# Fitting a minibinder to an ABC transporter protein

The target surface covered by this binder is a patch of strands, bordered by helices and by a loop bearing a phenylalanine. It belongs to an ABC transporter ATP-binding protein from Bacilli.

Target sequence: MDIPLFPEQPGQVSNGARWHARLAILLSAPLNWLPPSMIEKILSRLTRSYPSASKEQVQVIRDAVCTVSKRCRSQEGCLRRSLAVVVATWLKRRSVSWCTGYALEPFRAHAWVELNGVPVGEPDEISLYSKVISVPNFGEEIAEKYGE

Starting binder, 72 residues: DYLEHLKALVAAAKREEGEGGYKGPEVTEENAKEAAKDLYNYIKKKYKDPKKASNNKAALKVILLKLLEKAQ

Folding the sequences together gives this model.
């Protein structure tokens, strides 16, 4: 990734949120080493378990993850960060969708989370990415399933 | 759709700076599996050097492995 994607405010996170994030990072760590089909299968079960989180809730979780983990807040850490955010949201009995994709000029890959098709905590340039993997959450209203 | 993603990634890899950019096969429907495998091996080898590692190599690896799975 040539252009950094940063969390907004990693330093304003309560102690409870920090411990929650550490647990989520620990539990999500093995996912980083799995093939994509297994990642999709596991995440699909997590994202189908609970109704959608709010944007504010996901942002707080993302900030906490980035506060406690230098790796997760780095540009190289988008896979780790996004996976941790999904698991952290699941631990709160809510869900968020998960995506990976690429952009060209220059070529770069990224992984992130969305609510109702809207990326959370990503700069506007995320709209340039073409999604390759998308794991929708069950509580999210999906236009293809309910609105068509 | 995955074929178009694979074509785009191969084209991008061929446009990379420097002598000896990616020289793998052009993507066709018939060679998609081999093209995906070849690109994956190229990217894996290219990013072994920590000083030349590109951003988001973990996400790139996941994407390429997904495309390889679909090409089977």
């Amino acid at each position: 990734m040539d252009i950094p994607l940063f969390p907004e405010q990693p330093g304003q996170v309560s102690n409870g949120a920090r411990w929650h994030a550490r647990l989520a990072i620990l539990l999500s760590a093995p996912l980083n080493w799995l093939p994509p089909s297994m990642i999709e299968k596991i995440l699909s079960r997590l994202t189908r378990s609970y109704p959608s989180a709010s944007k504010e809730q996901v942002q707080v979780i993302r900030d906490a993850v980035c506060t406690v983990s230098k790796r997760c807040r780095s540009q190289e850490g988008c896979l780790r960060r996004s996976l941790a955010v999904v698991v952290a949201t699941w631990l709160k009995r809510r869900s968020v969708s998960w995506c990976t994709g690429y952009a060209l000029e220059p070529f770069r890959a990224h992984a992130w989370v969305e609510l109702n098709g809207v990326p959370v905590g990503e700069p506007d340039e995320i709209s340039l990415y073409s999604k390759v993997i998308s794991v929708p959450n069950f509580g999210e209203e999906i236009a293809e399933k309910y609105g068509e | 759709d995955y074929l178009e993603h694979l074509k785009a990634l191969v084209a991008a890899a061929k446009r990379e700076e420097g002598e000896g950019g990616y020289k793998g096969p052009e993507v066709t429907e018939e060679n998609a599996k081999e093209a995906a495998k070849d690109l994956y091996n190229y990217i894996k080898k290219k990013y072994k050097d920590p000083k030349k590692a590109s951003n988001n190599k973990a996400a790139l690896k996941v994407i390429l492995l997904k495309l390889l799975e679909k090409a089977q």

The binder's helix 1 lies against target Y102 and F107, while helix 3 runs from target L79 and A109 toward P36 and E40. All structures and outcomes here are computed, not measured in an experiment. Each candidate is made from the best design so far, called the reference, and compared with it.

## N56H, A59I, K66E and E69I

Q: Do these changes make a better or a worse binder?

A: A far worse one, by prediction, with no reliable pose. In the reference, binder K66 forms a salt bridge with target E40, which a glutamate might repel, but any of the changes could contribute.

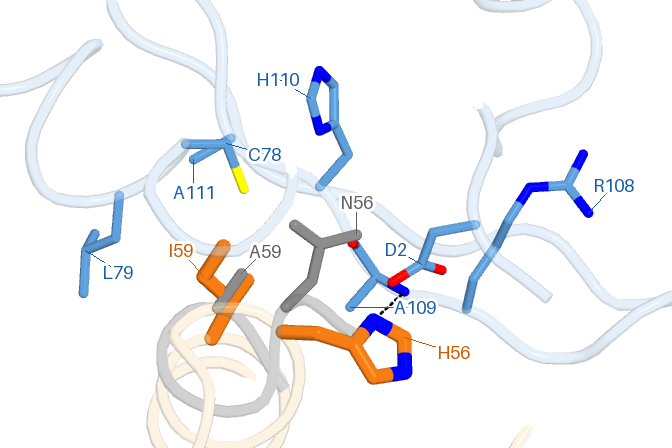
A59I and N56H near target C78, A109 and H110, with old side chains gray, new ones orange and target residues blue. Only one of the repeated predictions is pictured each time, with dashes for its possible hydrogen bonds; a bond that most other predictions lack is treated as absent in the text.

## D1S, S54L and A58Y

Q: Does this set do anything to binding?

A: Yes, it greatly weakens predicted binding. Of the original residues, only binder A58 steadily touches the target, at L79. The candidate's placement is too uncertain to reveal a cause.

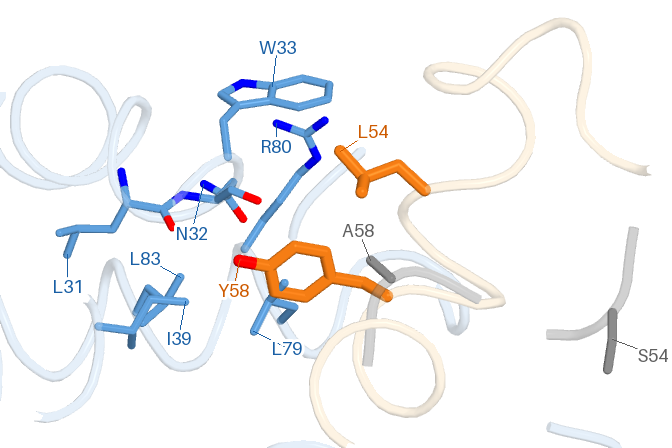
A58Y and S54L, overlaid on the reference pose, near target W33, L79 and R80.

## A8W, N55K, N56V and K66Y

Q: Where does this candidate land relative to the reference?

A: Far below it, with no dependable modelled pose. Valine lacks the polar side chain of binder N56, and tyrosine cannot keep the salt bridge to target E40. Either loss might matter.

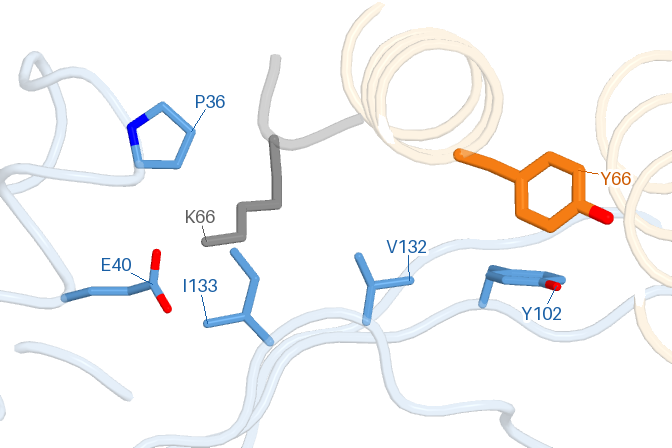
K66Y, overlaid on the reference pose, near target P36, E40 and V132.

## N56R, V62L and I63R

Q: Which tag fits: better, worse or tie?

A: Worse, as computed, and the binder shifts. Its I63 rested on target T100, G101 and V132, whereas R63 reaches the target backbone at N32 and L34. Binder R56 ends up near the like-charged target R71, and L62 has no steady contact. The strand patch probably suits a nonpolar side chain better.

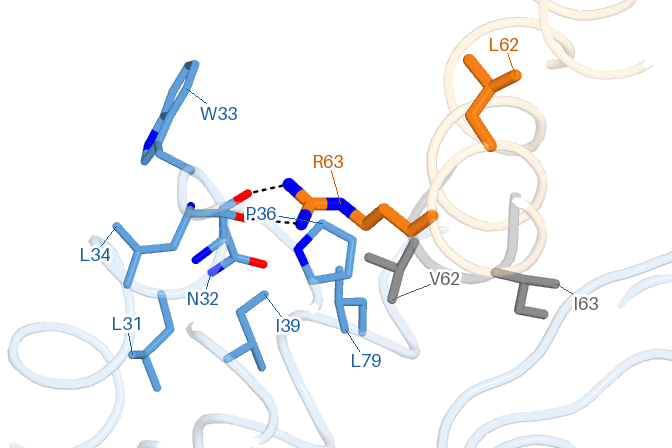
I63R and V62L near target N32, L34, P36 and L79.

## N56Y, A59L and V62I

Q: Is this candidate predicted to bind less well?

A: Yes, much less well. Binder Y56 loses asparagine's hydrogen bond to the target A109 backbone and its contact with C78. Binder L59 and I62 keep the same partners, but neighbouring contacts with target L79, T100 and P36 disappear, suggesting that added bulk unsettles helix 3.

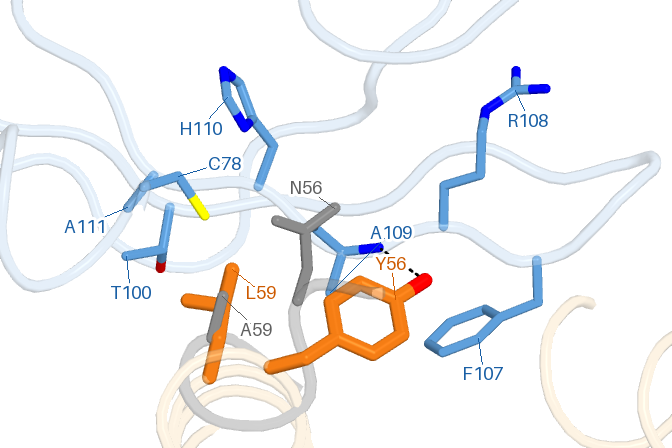
A59L and N56Y near target C78, A109 and H110.

## R15L, I63V and L65Q

Q: Would you expect a better or a worse binder?

A: The prediction is worse. The shorter binder V63 no longer reaches target T100, a plausible cost. However, binder Q65 also puts a polar group against target P36, so the blame is uncertain. Binder position 15 has no steady contact either way.

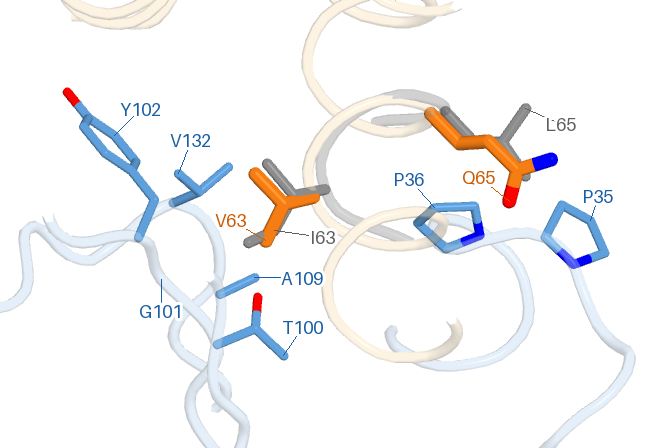
I63V and L65Q near target P36, T100 and V132.

## A8E, A13V and N55K

Q: Do these changes affect binding at all?

A: Yes, they strengthen predicted binding, and all three are carried forward. Binder E8 adds a hydrogen bond to target Y102 and contact with L104, while binder K55 turns a glancing contact with target Q75 into a hydrogen bond. Binder V13 now reaches target F107, and the unchanged binder E16 engages that same loop. Wider coverage probably helps, though no change earns the credit alone.

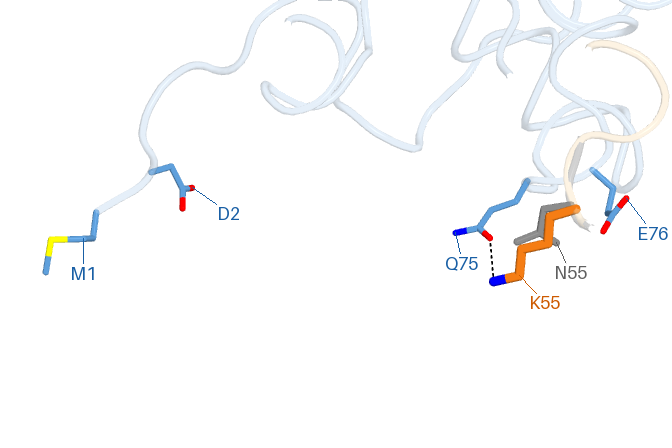
N55K near target Q75 and E76.

## A59K

Q: Where does A59K stand against the new reference?

A: Far below it in the prediction, without a trustworthy pose. Binder A59 nestles against target A109 and H110. Together with the losing isoleucine and leucine candidates, this suggests room for only a small side chain.

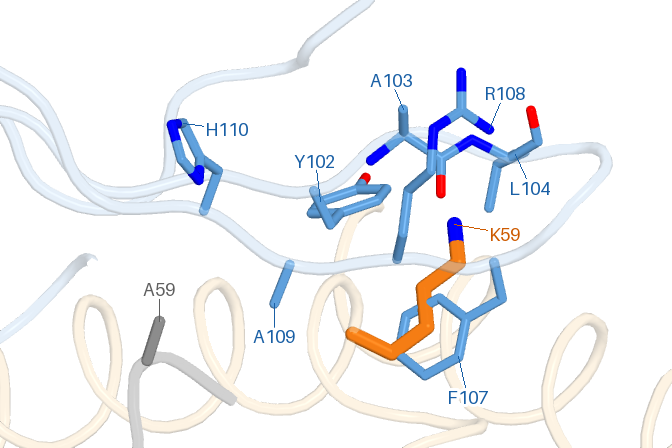
A59K, overlaid on the reference pose, near target F107, A109 and H110.

## E8W, N56K and L67V

Q: Is this one better, worse or a tie?

A: Far worse, by prediction, and it cannot be placed reliably. In the reference, binder E8 hydrogen-bonds to target Y102, binder N56 fits against target C78 and A109, and binder L67 grazes target V132. Disturbing either of the first two seems the likelier cost.

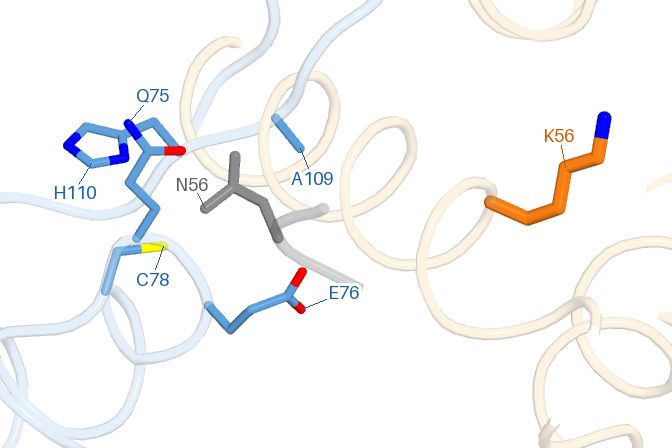
N56K, overlaid on the reference pose, near target E76, C78 and A109.

## K70E

Q: Does the K70E candidate bind less well than the reference?

A: No, it is predicted to bind better, and it becomes the reference. Neither lysine nor glutamate steadily touches the target here. Elsewhere, binder I63 gains contact with target A109, and binder E69 gains a hydrogen bond to target S37. The benefit appears indirect, and the contacts do not show how it arises.

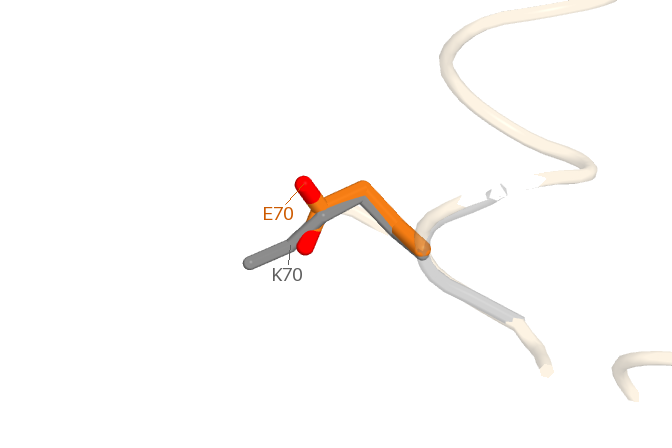
K70E, with no target residue close enough to draw.

## L9P, E16D, K55Q and E69L

Q: Does this combination give a better or a worse binder?

A: A much worse one, as modelled, with no convincing pose. Proline may distort helix 1 where binder L9 meets target Y102 and F107. Leucine also cannot reproduce the hydrogen bonding of binder E69 to target S37.

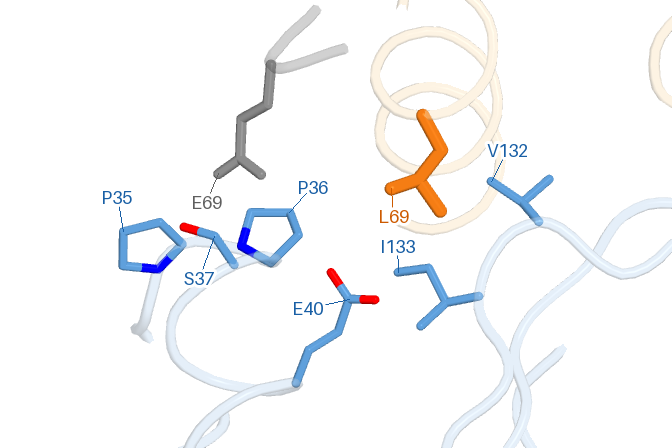
E69L, overlaid on the reference pose, near target P36, S37 and E40.

## Y2F, H5L, E8A and K55E

Q: Does binding respond to these changes?

A: Yes, predicted binding weakens sharply. Binder L5 still lies against target Y102 and V132, but loses histidine's hydrogen bonds to target Y102 and the K131 backbone. Binder A8 loses steady contact, and binder F2 and E55 only brush the surface. Nonpolar contact alone may be insufficient around target Y102.

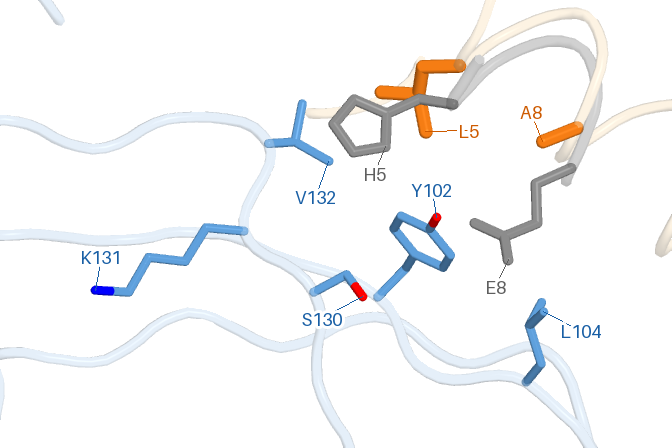
H5L and E8A near target Y102, L104 and K131.

## L9I, A12E and E69P

Q: Does this candidate land above, below or level with the reference?

A: Below it, as computed. Binder I9 keeps leucine's partners. Binder E12 gains a hydrogen bond to the target E105 backbone, but also approaches that residue's negative charge. Binder P69 gives up target P36 and S37 and may disturb helix 3, perhaps outweighing the gain.

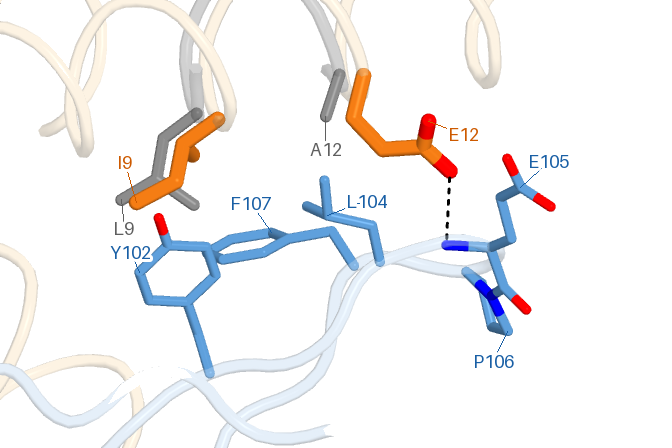
A12E and L9I near target Y102, E105 and F107.

## H5Q, L39A, K55E and A58V

Q: Would you tag this better, worse or tie?

A: Worse by a wide predicted margin. Binder E55 finds a salt bridge with target R80, but the pose shifts and binder V13 and E16 lose contacts at target P106 and F107. Binder Q5 loses the hydrogen bond to target Y102, and binder V58 only skims target L79. L39A, away from the interface, might affect the binder's fold.

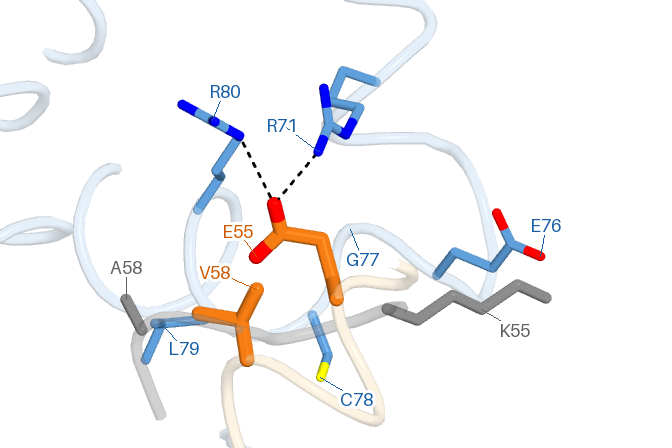
K55E and A58V near target E76, L79 and R80, with the old binder overlaid on the new pose.

## E8K, K55Y, K57F and A58D

Q: Is binding any weaker with these changes?

A: No, it is predicted to be about the same, so the reference stays. Binder D58 gains a salt bridge with target R71, and binder Y55 leans on target F107. Binder K8 loses the hydrogen bond to target Y102, while binder F57 finds no steady partner. Gains and losses may cancel.

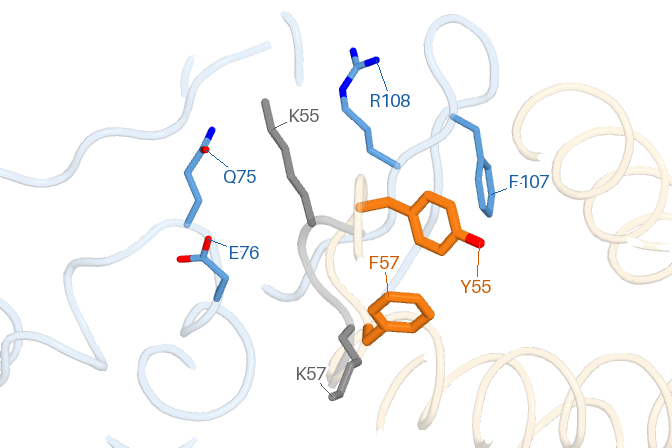
K55Y and K57F near target Q75, E76 and F107.

## D1S, V27A, A53P and A58Y

Q: Is the result a better or a worse binder?

A: A better one, by prediction, and all four changes are kept. Only binder Y58 touches the target, at L79, as alanine did. Elsewhere, binder S54 gains a hydrogen bond to target E76 and binder Y2 meets target V132. Binder K55 reaches target F107 as binder L9 and L60 leave it.

Proline may steady the loop before helix 3, but its effect is not isolated. D1S and A58Y also appeared in a losing candidate with S54L, so their context seems to matter.

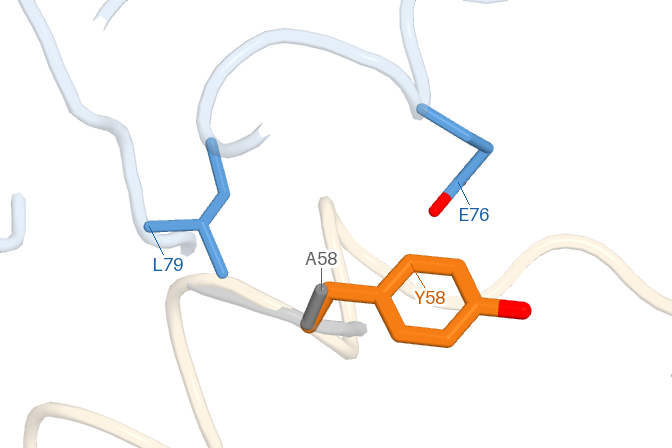
A58Y near target E76 and L79.

## E16D, N56M, Y58Q and L65A

Q: Do these changes make any difference to binding?

A: Yes, computed binding is far weaker. The shorter binder D16 loses its hydrogen bond to the target F107 backbone, and binder M56 loses the one to target A109. Binder Q58 and A65 keep their partners, which points suspicion toward the lost bonds.

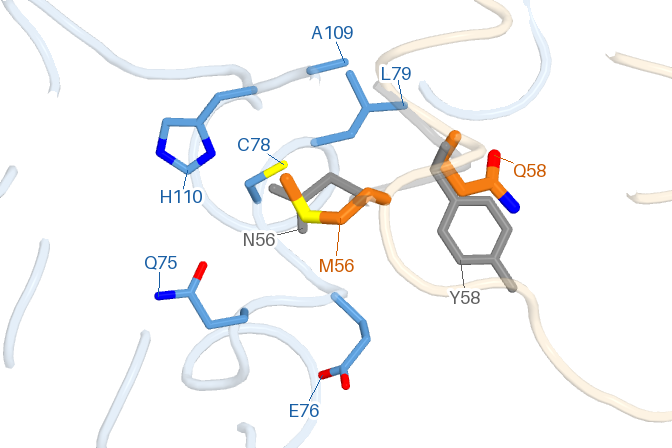
N56M and Y58Q near target C78, L79 and A109.

## N56Y

Q: Where does N56Y alone fall relative to the reference?

A: Below it, in the prediction. Asparagine touches target C78 and hydrogen-bonds to the A109 backbone, whereas tyrosine makes no lasting contact. Binder S54 and K55 lose interactions too, suggesting that the compact amide helps seat the whole loop.

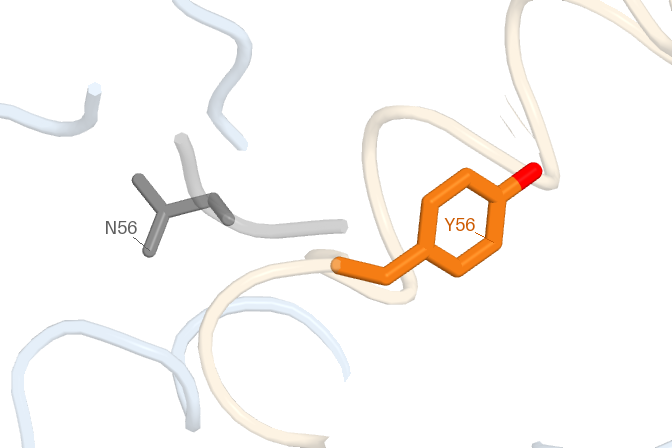
N56Y, with the old binder overlaid on the new pose and no target residue close enough to draw.

## E16Y, K66I and L67M

Q: Better, worse or tie for this candidate?

A: Far worse, as modelled. Binder Y16 keeps target P106 but loses the hydrogen bond to the F107 backbone. Binder I66 loses the salt bridge to target E40 and contact with V132, which binder M67 also leaves. The missing polar interactions probably contribute.

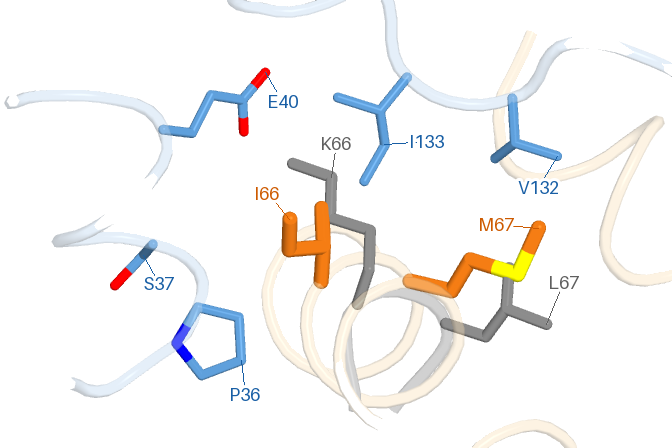
K66I and L67M near target P36, E40 and V132.

## What this target wants from a binder

The best design carries D1S, A8E, A13V, V27A, A53P, N55K, A58Y and K70E. It is predicted to bind far better than the starting design, with a confidently modelled interface.

Final sequence: SYLEHLKELVAAVKREEGEGGYKGPEATEENAKEAAKDLYNYIKKKYKDPKKPSKNKYALKVILLKLLEEAQ

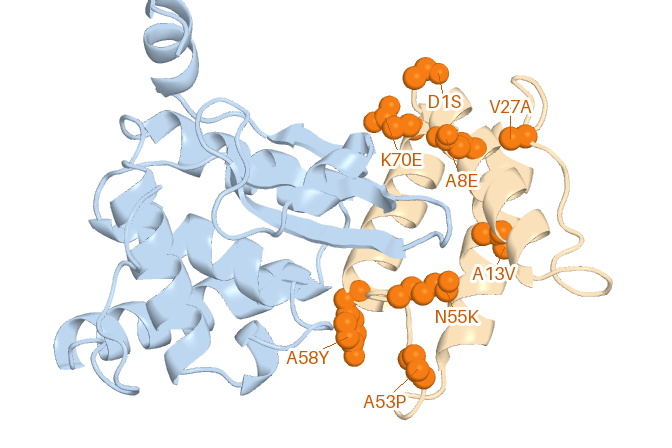
The final complex, with the target pale blue, the binder pale orange and side chains that differ from the start as orange spheres.

The predictions most clearly favor asparagine at binder position 56, bonding to the target A109 backbone, and a small alanine at binder position 59, against target A109 and H110. They also favor glutamate over lysine at binder position 70, despite its lack of steady contact. Each preference is supported by a single change.

The remaining advice rests on combined changes and is less certain. On helix 1, the predictions favor hydrogen-bonding H5 and E8 around target Y102, with binder V13 and E16 reaching target F107. On helix 3, they favor nonpolar I63 against the target strands, positive K66 opposite target E40, and binder E69 bonding to target S37. Binder V62 and L65 cover target P36, while binder positions 55 and 58 accept more variety, depending on context.

The predictions argue against bulk at binder positions 56 and 59, proline in the contacting helices, and exchanging hydrogen bonds or salt bridges for nonpolar contact alone.